# Reshaping a minibinder against an Akkermansiaceae phosphoesterase

The target is a phosphoesterase from Akkermansiaceae, or possibly one domain of it.

Target sequence: MKVALISDIHDRTNNLLAALCMAKRERCEHLLCMGDFVSLETFRLLIAEWDGPIDAVFGNNEYDRKSFLMMAQRAPKVELHGDVGSVDLDGKRIAMTHFPTQAMKLAESGKYDAVFFGHTHEAESFRLGACLMVNPGELQGRRRAGFAVYDTDDDSVRFRFL

Starting binder: QKSPDEQFAEHLAKFEDERDRVLLRLLYKEAKAFLLENRGEGDAFERAEAQFDAKIAEYDGPPETKERMRRILREITREFQ

A model of the two together, with the target as the first chain:
Amino acid sequence: MKVALISDIHDRTNNLLAALCMAKRERCEHLLCMGDFVSLETFRLLIAEWDGPIDAVFGNNEYDRKSFLMMAQRAPKVELHGDVGSVDLDGKRIAMTHFPTQAMKLAESGKYDAVFFGHTHEAESFRLGACLMVNPGELQGRRRAGFAVYDTDDDSVRFRFL
Amino acid sequence: QKSPDEQFAEHLAKFEDERDRVLLRLLYKEAKAFLLENRGEGDAFERAEAQFDAKIAEYDGPPETKERMRRILREITREFQ
């Protein structure tokens, strides 16, 4: 399946909407967000505009975490995992975290096929041993707004820029 | 003139160990993001240094390699002050 990877939206809702449109055209079935929505309204918009399942973690800029968790509880397609999340998608064991060095610890654990992270706003993909590590970049548009498409069939990663 | 990213890439290329390269790469990008976000704050560099020093201290690697990482990060991140 194709999985949309987004991070670091920082309330740039026009970029979020563009990324969701592109992810739908790519036939992404699941969305993973590595945090820094910043506002609850951006999280609400994500939930409203993405039809498939959503798994997300917090970044370093969500100040009212309780309100985010309450909103996620009301949306059956959404799981907001806290600081670290994990999902199993078509037999791929995936971890999510906002922070790069935490991502490295997860990758070294031997528990995951892929670890996705954010925070630095820089798109990159590399391996640590057998574990794929991906930062999809950022939707704030501070450098170059974009996201990534991960394919569970072949572990391929494609970066898309707005 | 070489950008900080170009200078960093040259240093990174000299590390042979995969774990060392991944750690150094992630610490650089994390420090860069922090310093750019906190531009104009008088203690931002000291705070970034404390963060990467603590993570390097926890890392299981040769002391000489860890000290080399500290020097590279200090030298290059100073350009974001």

All structures and effects described here come from computation, not from experiment.

## Along the binder's second helix

Step 1 makes the replacements L26F, E30Q and A33S. In the starting design, our first reference, Leu26 sits against the target's Pro100, Met104, Phe117 and Phe126, while Glu30 meets target His119 and Ala33 meets target Thr120. The modelled interaction gets much weaker, and no reliable binding arrangement emerges. Phenylalanine may be too bulky for leucine's hydrophobic site, but the three effects cannot be separated.

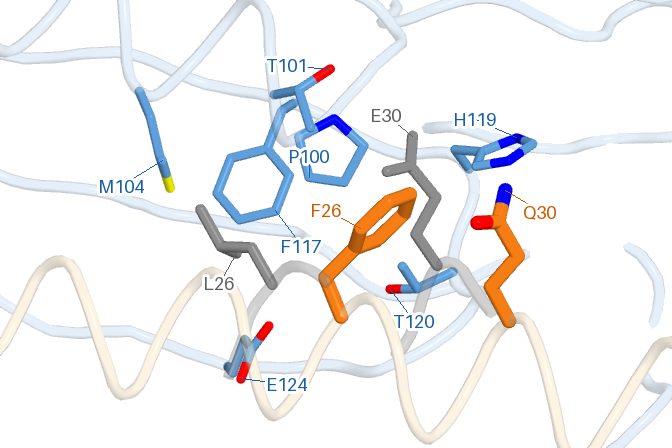
L26F and E30Q near target Pro100, Met104, Phe117 and His119, with old side chains gray, new ones orange and target residues blue. Dashes in these pictures mark polar contacts in a single prediction; the text goes by what most predictions agree on, which may be fewer bonds.

Step 2 returns to the start and tries L27V and E30K. Binder Leu27 only grazes target Thr101, and Glu30 rests on target His119. This variant is predicted to bind far more weakly. Its placement is uncertain, so contacts cannot tell us whether the charge reversal or the shorter, branched valine matters more.

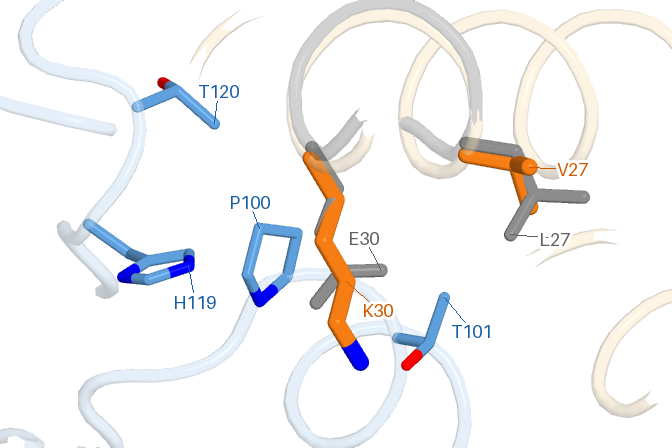
E30K and L27V, laid onto the reference pose beside target Thr101 and His119.

Step 3 combines R19P, L23M and L36A. Binder Arg19 forms a salt bridge with target Glu108, Leu23 leans on target Met104, and Leu36 brushes target Arg142 and Arg143. The set is predicted to be very harmful. Met23 keeps the Met104 contact, and both it and Glu30 engage target Thr101, but the salt bridge disappears, as does binder Glu18's hydrogen bond to the backbone of target Gly129. Proline may also distort the beginning of the helix.

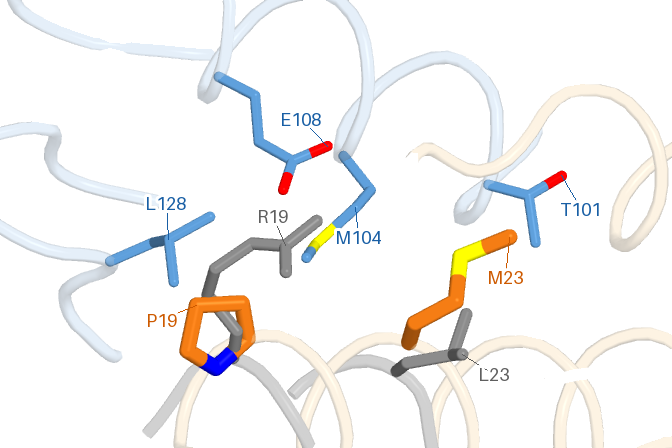
R19P and L23M with target Thr101, Met104, Glu108 and Leu128.

In step 4, R19I and R25M replace two binder arginines: Arg19 pairs with target Glu108, while Arg25 pairs with target Glu124 and lies against Phe126. The variant underperforms badly in silico and cannot be placed with confidence. Neither new side chain is charged, so losing two salt bridges at once is a plausible cause.

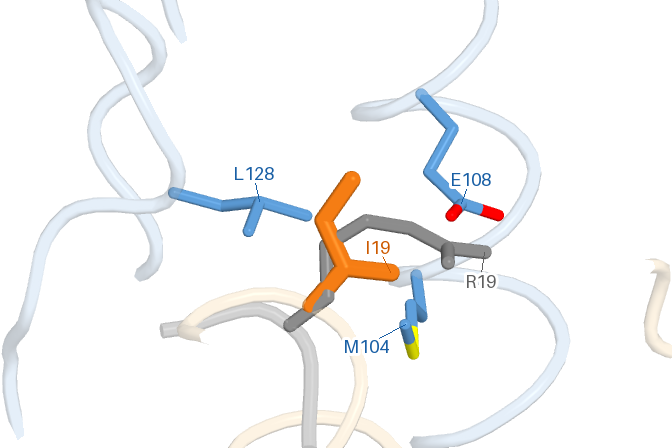
R19I beside target Met104, Glu108 and Leu128.

Step 5 tries V22K, L26I and E30S. Binder Val22 nestles among target Met104, Phe126 and Leu128, Leu26 covers the adjoining hydrophobic surface, and Glu30 touches target His119. The result is expected to be a much weaker binder, with no dependable model of the complex. I suspect the charged lysine in a greasy site, although either other replacement could contribute.

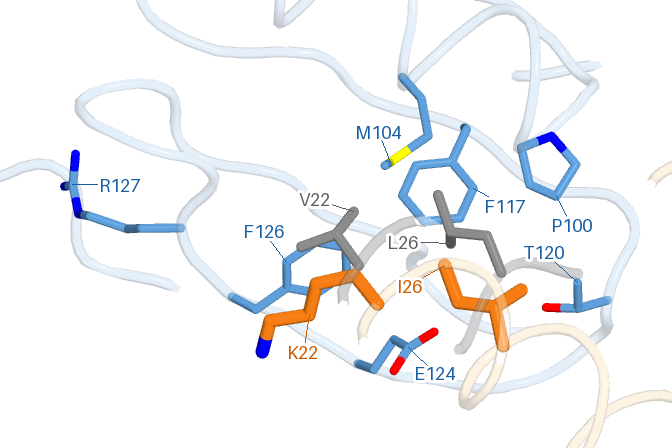
L26I and V22K against target Pro100, Met104, Phe117 and Phe126.

## The target's histidine loop and the flanking charges

Step 6 introduces A33H and D53N. Binder Ala33 contacts target Thr120, whereas Asp53, on the third helix, has no lasting contact. The modelled interaction gets stronger, and this design becomes the reference. His33 keeps the Thr120 contact, reaches target His121 and hydrogen-bonds to the backbone of target His119. Its larger, polar ring seems to suit this loop, while Asn53 stays out of the interface.

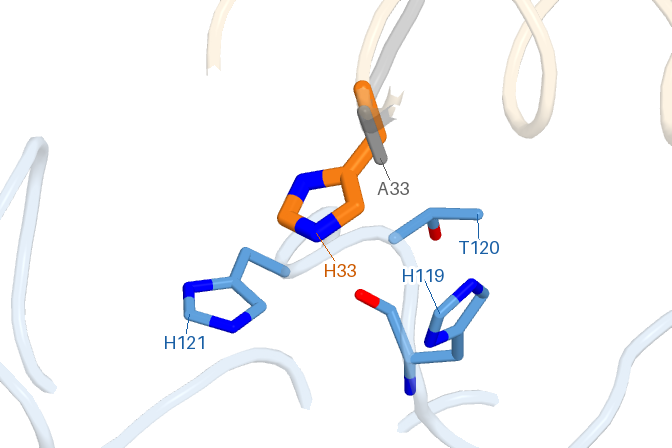
A33H at target His119, Thr120 and His121.

Step 7 makes R19M and E37P, where the reference has salt bridges from Arg19 to target Glu108 and from Glu37 to target Arg142. Predicted binding is much weaker. Met19 lies against target Met104, Glu108 and Leu128, and Pro37 hardly reaches Arg142. A new bridge from binder Glu58 to target Lys105 apparently cannot make up for the two lost, and proline may disturb the helix too.

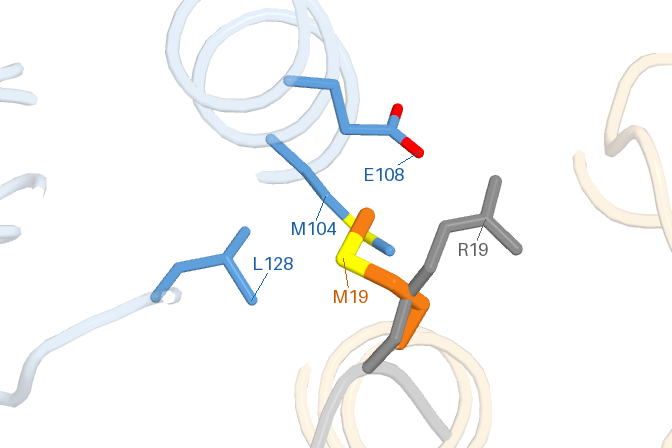
R19M next to target Met104, Glu108 and Leu128.

Step 8 brings in three aromatics with E18F, K29Y and E30Y. Binder Glu18 touches target Leu128 and bonds to the Gly129 backbone, Lys29 contacts target Thr120 and pairs with Glu122, and Glu30 now only skims the surface. Together they are predicted to be very harmful, and the binder finds no convincing position. The rings may crowd the interface, and phenylalanine's side chain cannot supply Glu18's hydrogen bond.

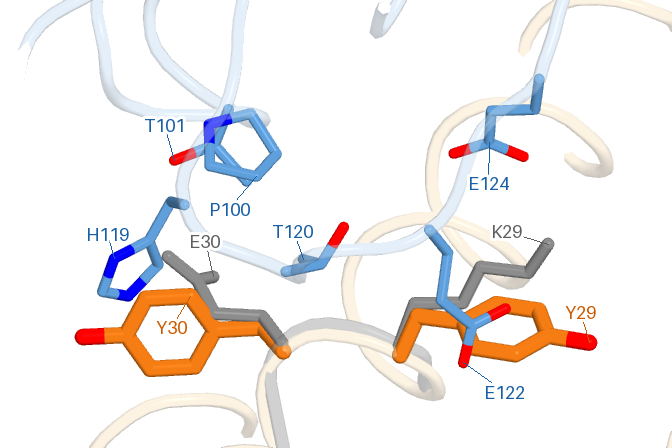
K29Y and E30Y, superimposed on the reference pose near target Pro100, His119, Thr120 and Glu122.

Step 9 uses R19N and E30Q, putting neutral amides in place of the arginine that pairs with target Glu108 and the lightly engaged glutamate. The modelled interaction weakens sharply, leaving no trustworthy geometry to inspect. Asparagine is short and uncharged, so the missing salt bridge is a reasonable suspect, though E30Q was also present in step 1.

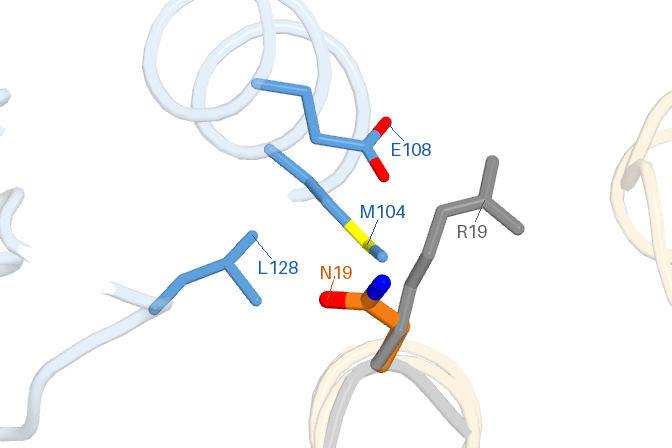
R19N, laid onto the reference pose by target Met104, Glu108 and Leu128.

## The outer helices and the target's acidic edge

Step 10 tests H11E, N53D and E58A. Binder His11 and Asn53 make no persistent contact, and Glu58 just brushes target Lys105. The trio is predicted to be harmless but brings no gain, so the reference stays. None of the new residues engages the target. Since restoring Asp53 here costs nothing evident, His33 probably accounts for the gain in step 6.

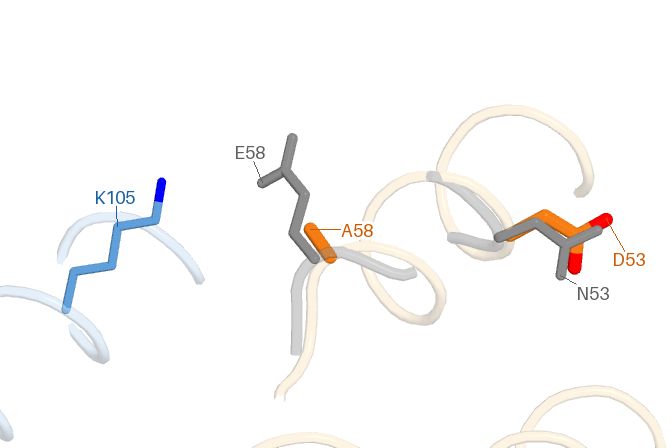
E58A and N53D, shown with target Lys105.

Step 11 pairs R25Y with K32A. Binder Arg25 bridges to target Glu124 and touches Phe126, while Lys32 bridges to target Glu122 but also lies near the target's positive Arg143. Predicted binding is about the same, and neither replacement is kept. Tyr25 rests against Glu124 and hydrogen-bonds to it, Ala32 loses contact, and binder Glu58 pairs with target Lys105. These new bonds, plus relief of the repulsion, may offset the lost bridges.

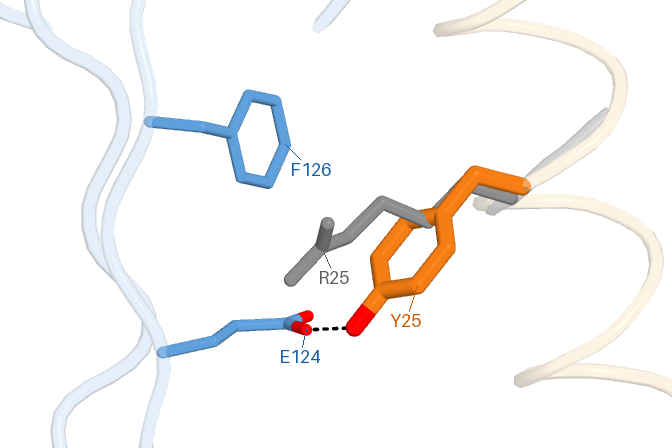
R25Y with target Glu124 and Phe126.

## The central hydrophobic patch and its borders

Step 12 makes V22A and H33N, changing the valine that sits among target Met104, Phe126 and Leu128 and the histidine on the target's His119 loop. This design is expected to be a far weaker binder. Ala22 reaches only Met104. Asn33 keeps the backbone hydrogen bond and adds one to target Arg142, but loses His121. Polar contacts also appear elsewhere, which suggests that they cannot substitute for close packing at one or both sites.

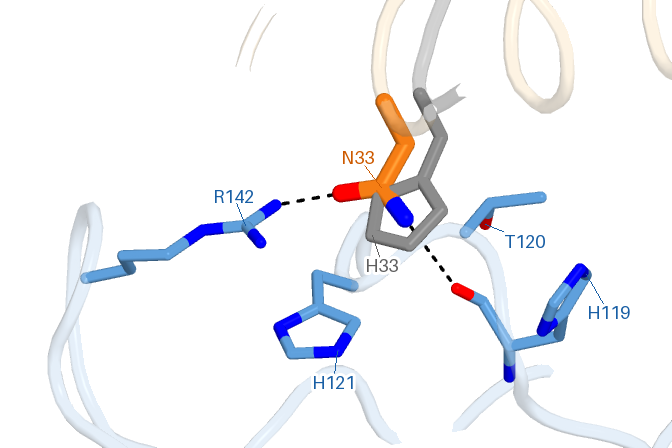
H33N among target His119, Thr120, His121 and Arg142.

Step 13 tries L26R, E30D and E58K. Binder Leu26 occupies the patch formed by target Pro100, Met104, Phe117 and Phe126, while the two glutamates make only glancing contacts. In silico the variant underperforms by a wide margin, with no well-defined complex. Burying arginine's charge among nonpolar residues is the likeliest problem, though it is not tested alone.

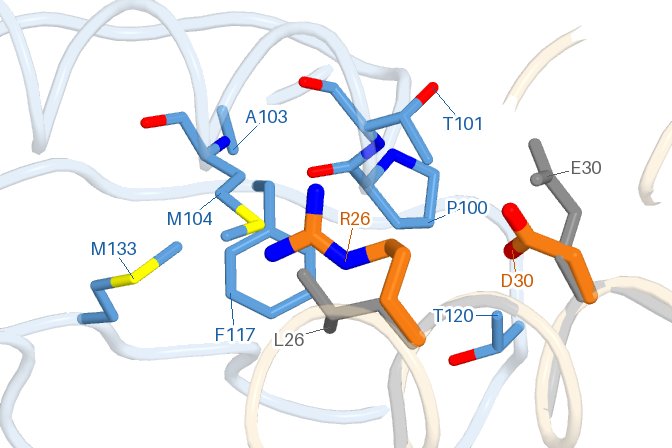
L26R and E30D, overlaid on the reference pose near target Pro100, Met104, Phe117 and Met133.

Step 14 combines H11E, K29G and E30V. Binder His11 is off the interface, Lys29 touches target Thr120 and bridges to Glu122, and Glu30 skims target Pro100, Thr101, His119 and Thr120. The variant is predicted to bind more tightly, and all three replacements enter the reference. Val30 now sits against Pro100, Gly29 only grazes Thr120, and Glu11 makes no contact. A compact nonpolar side chain may suit the proline ring better than glutamate does, but glycine's share is unknown.

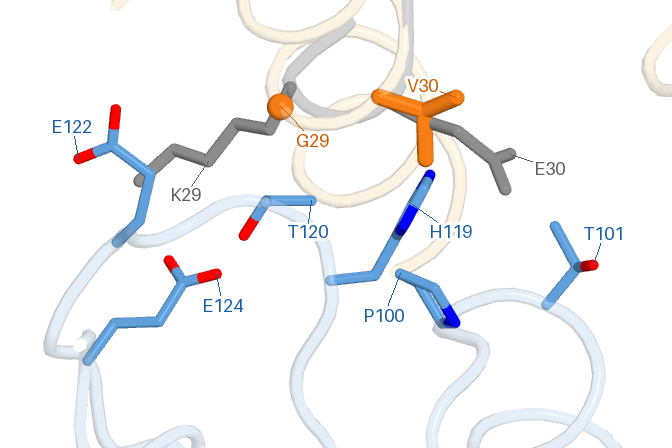
E30V and K29G near target Pro100, Thr120 and Glu122.

Step 15 applies R19Y and L23I, where binder Arg19 pairs with target Glu108 and Leu23 contacts target Met104. The modelled interaction becomes much weaker. Ile23 still meets Met104, and Tyr19 lies across target Met104, Glu108 and Leu128 without a salt bridge. As with methionine, extra packing at position 19 seems a poor exchange for the charge.

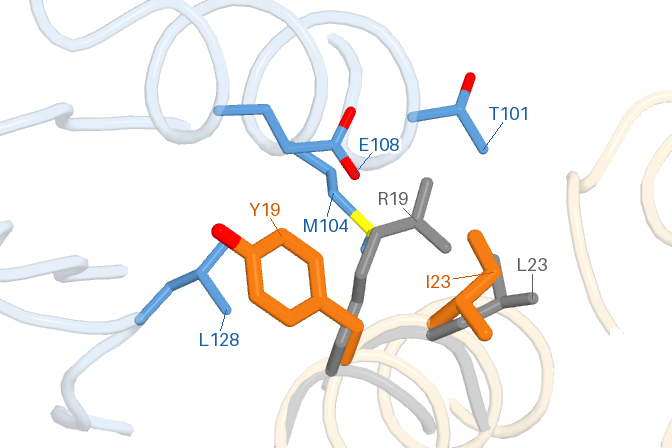
R19Y and L23I beside target Thr101, Met104, Glu108 and Leu128.

Step 16 makes K32P and L36F. Binder Lys32 bridges to target Glu122, and Leu36 lightly touches target Arg143. The pair is predicted to be very harmful. Neither new residue holds a contact, binder His33 slips off target His121, and Glu37 loses its bridge to target Arg142. Since alanine at position 32 is tolerated in step 11, a proline-induced distortion of the helix seems a better explanation than the lost charge.

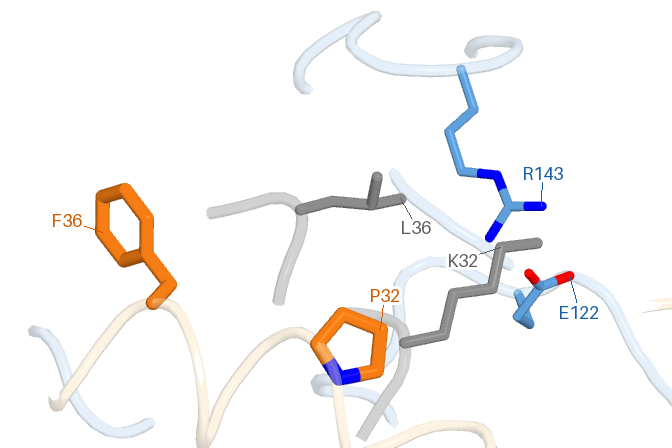
K32P and L36F with target Glu122 and Arg143.

## The interface as a whole

The best design comes from step 14 and carries H11E, K29G, E30V, A33H and D53N. It is predicted to bind far more tightly than the start, with a confidently modelled interface.

Final binder: QKSPDEQFAEELAKFEDERDRVLLRLLYGVAKHFLLENRGEGDAFERAEAQFNAKIAEYDGPPETKERMRRILREITREFQ

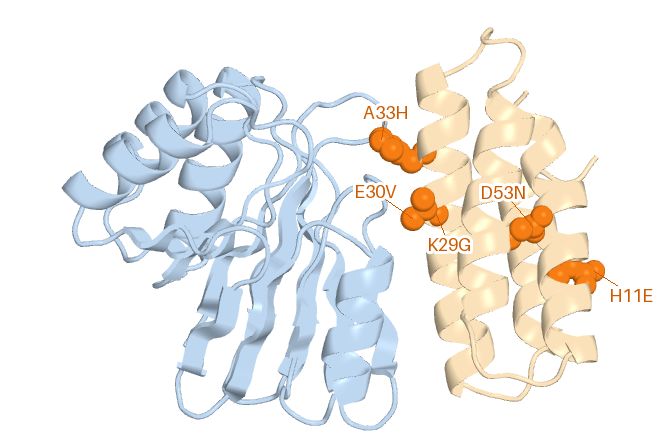
The final complex, with the target pale blue, the binder pale orange and side chains that differ from the start as orange spheres.

The predictions favor one helix with an aliphatic middle. Binder Val22, Leu23 and Leu26 cover the target's patch around Met104, and Val30 extends that coverage at Pro100. Beside them, the predictions favor His33, which both packs against the target's His119 loop and hydrogen-bonds to its backbone.

Polar contacts frame this core: binder Glu18 with the backbone of target Gly129, Arg19 with target Glu108, Arg25 with target Glu124, and Glu37 with target Arg142. Every variant lacking Arg19 is predicted to bind much more weakly, though each carries other replacements. Positions 25, 29 and 32 look more forgiving, as each gives up its salt bridge in a variant that holds level or improves.

Bearing in mind that the replacements come in groups, the predictions argue against charge at positions 22 and 26, shrinking Val22, adding large aromatics at 26, 29 or 30, and putting proline in the binding helix.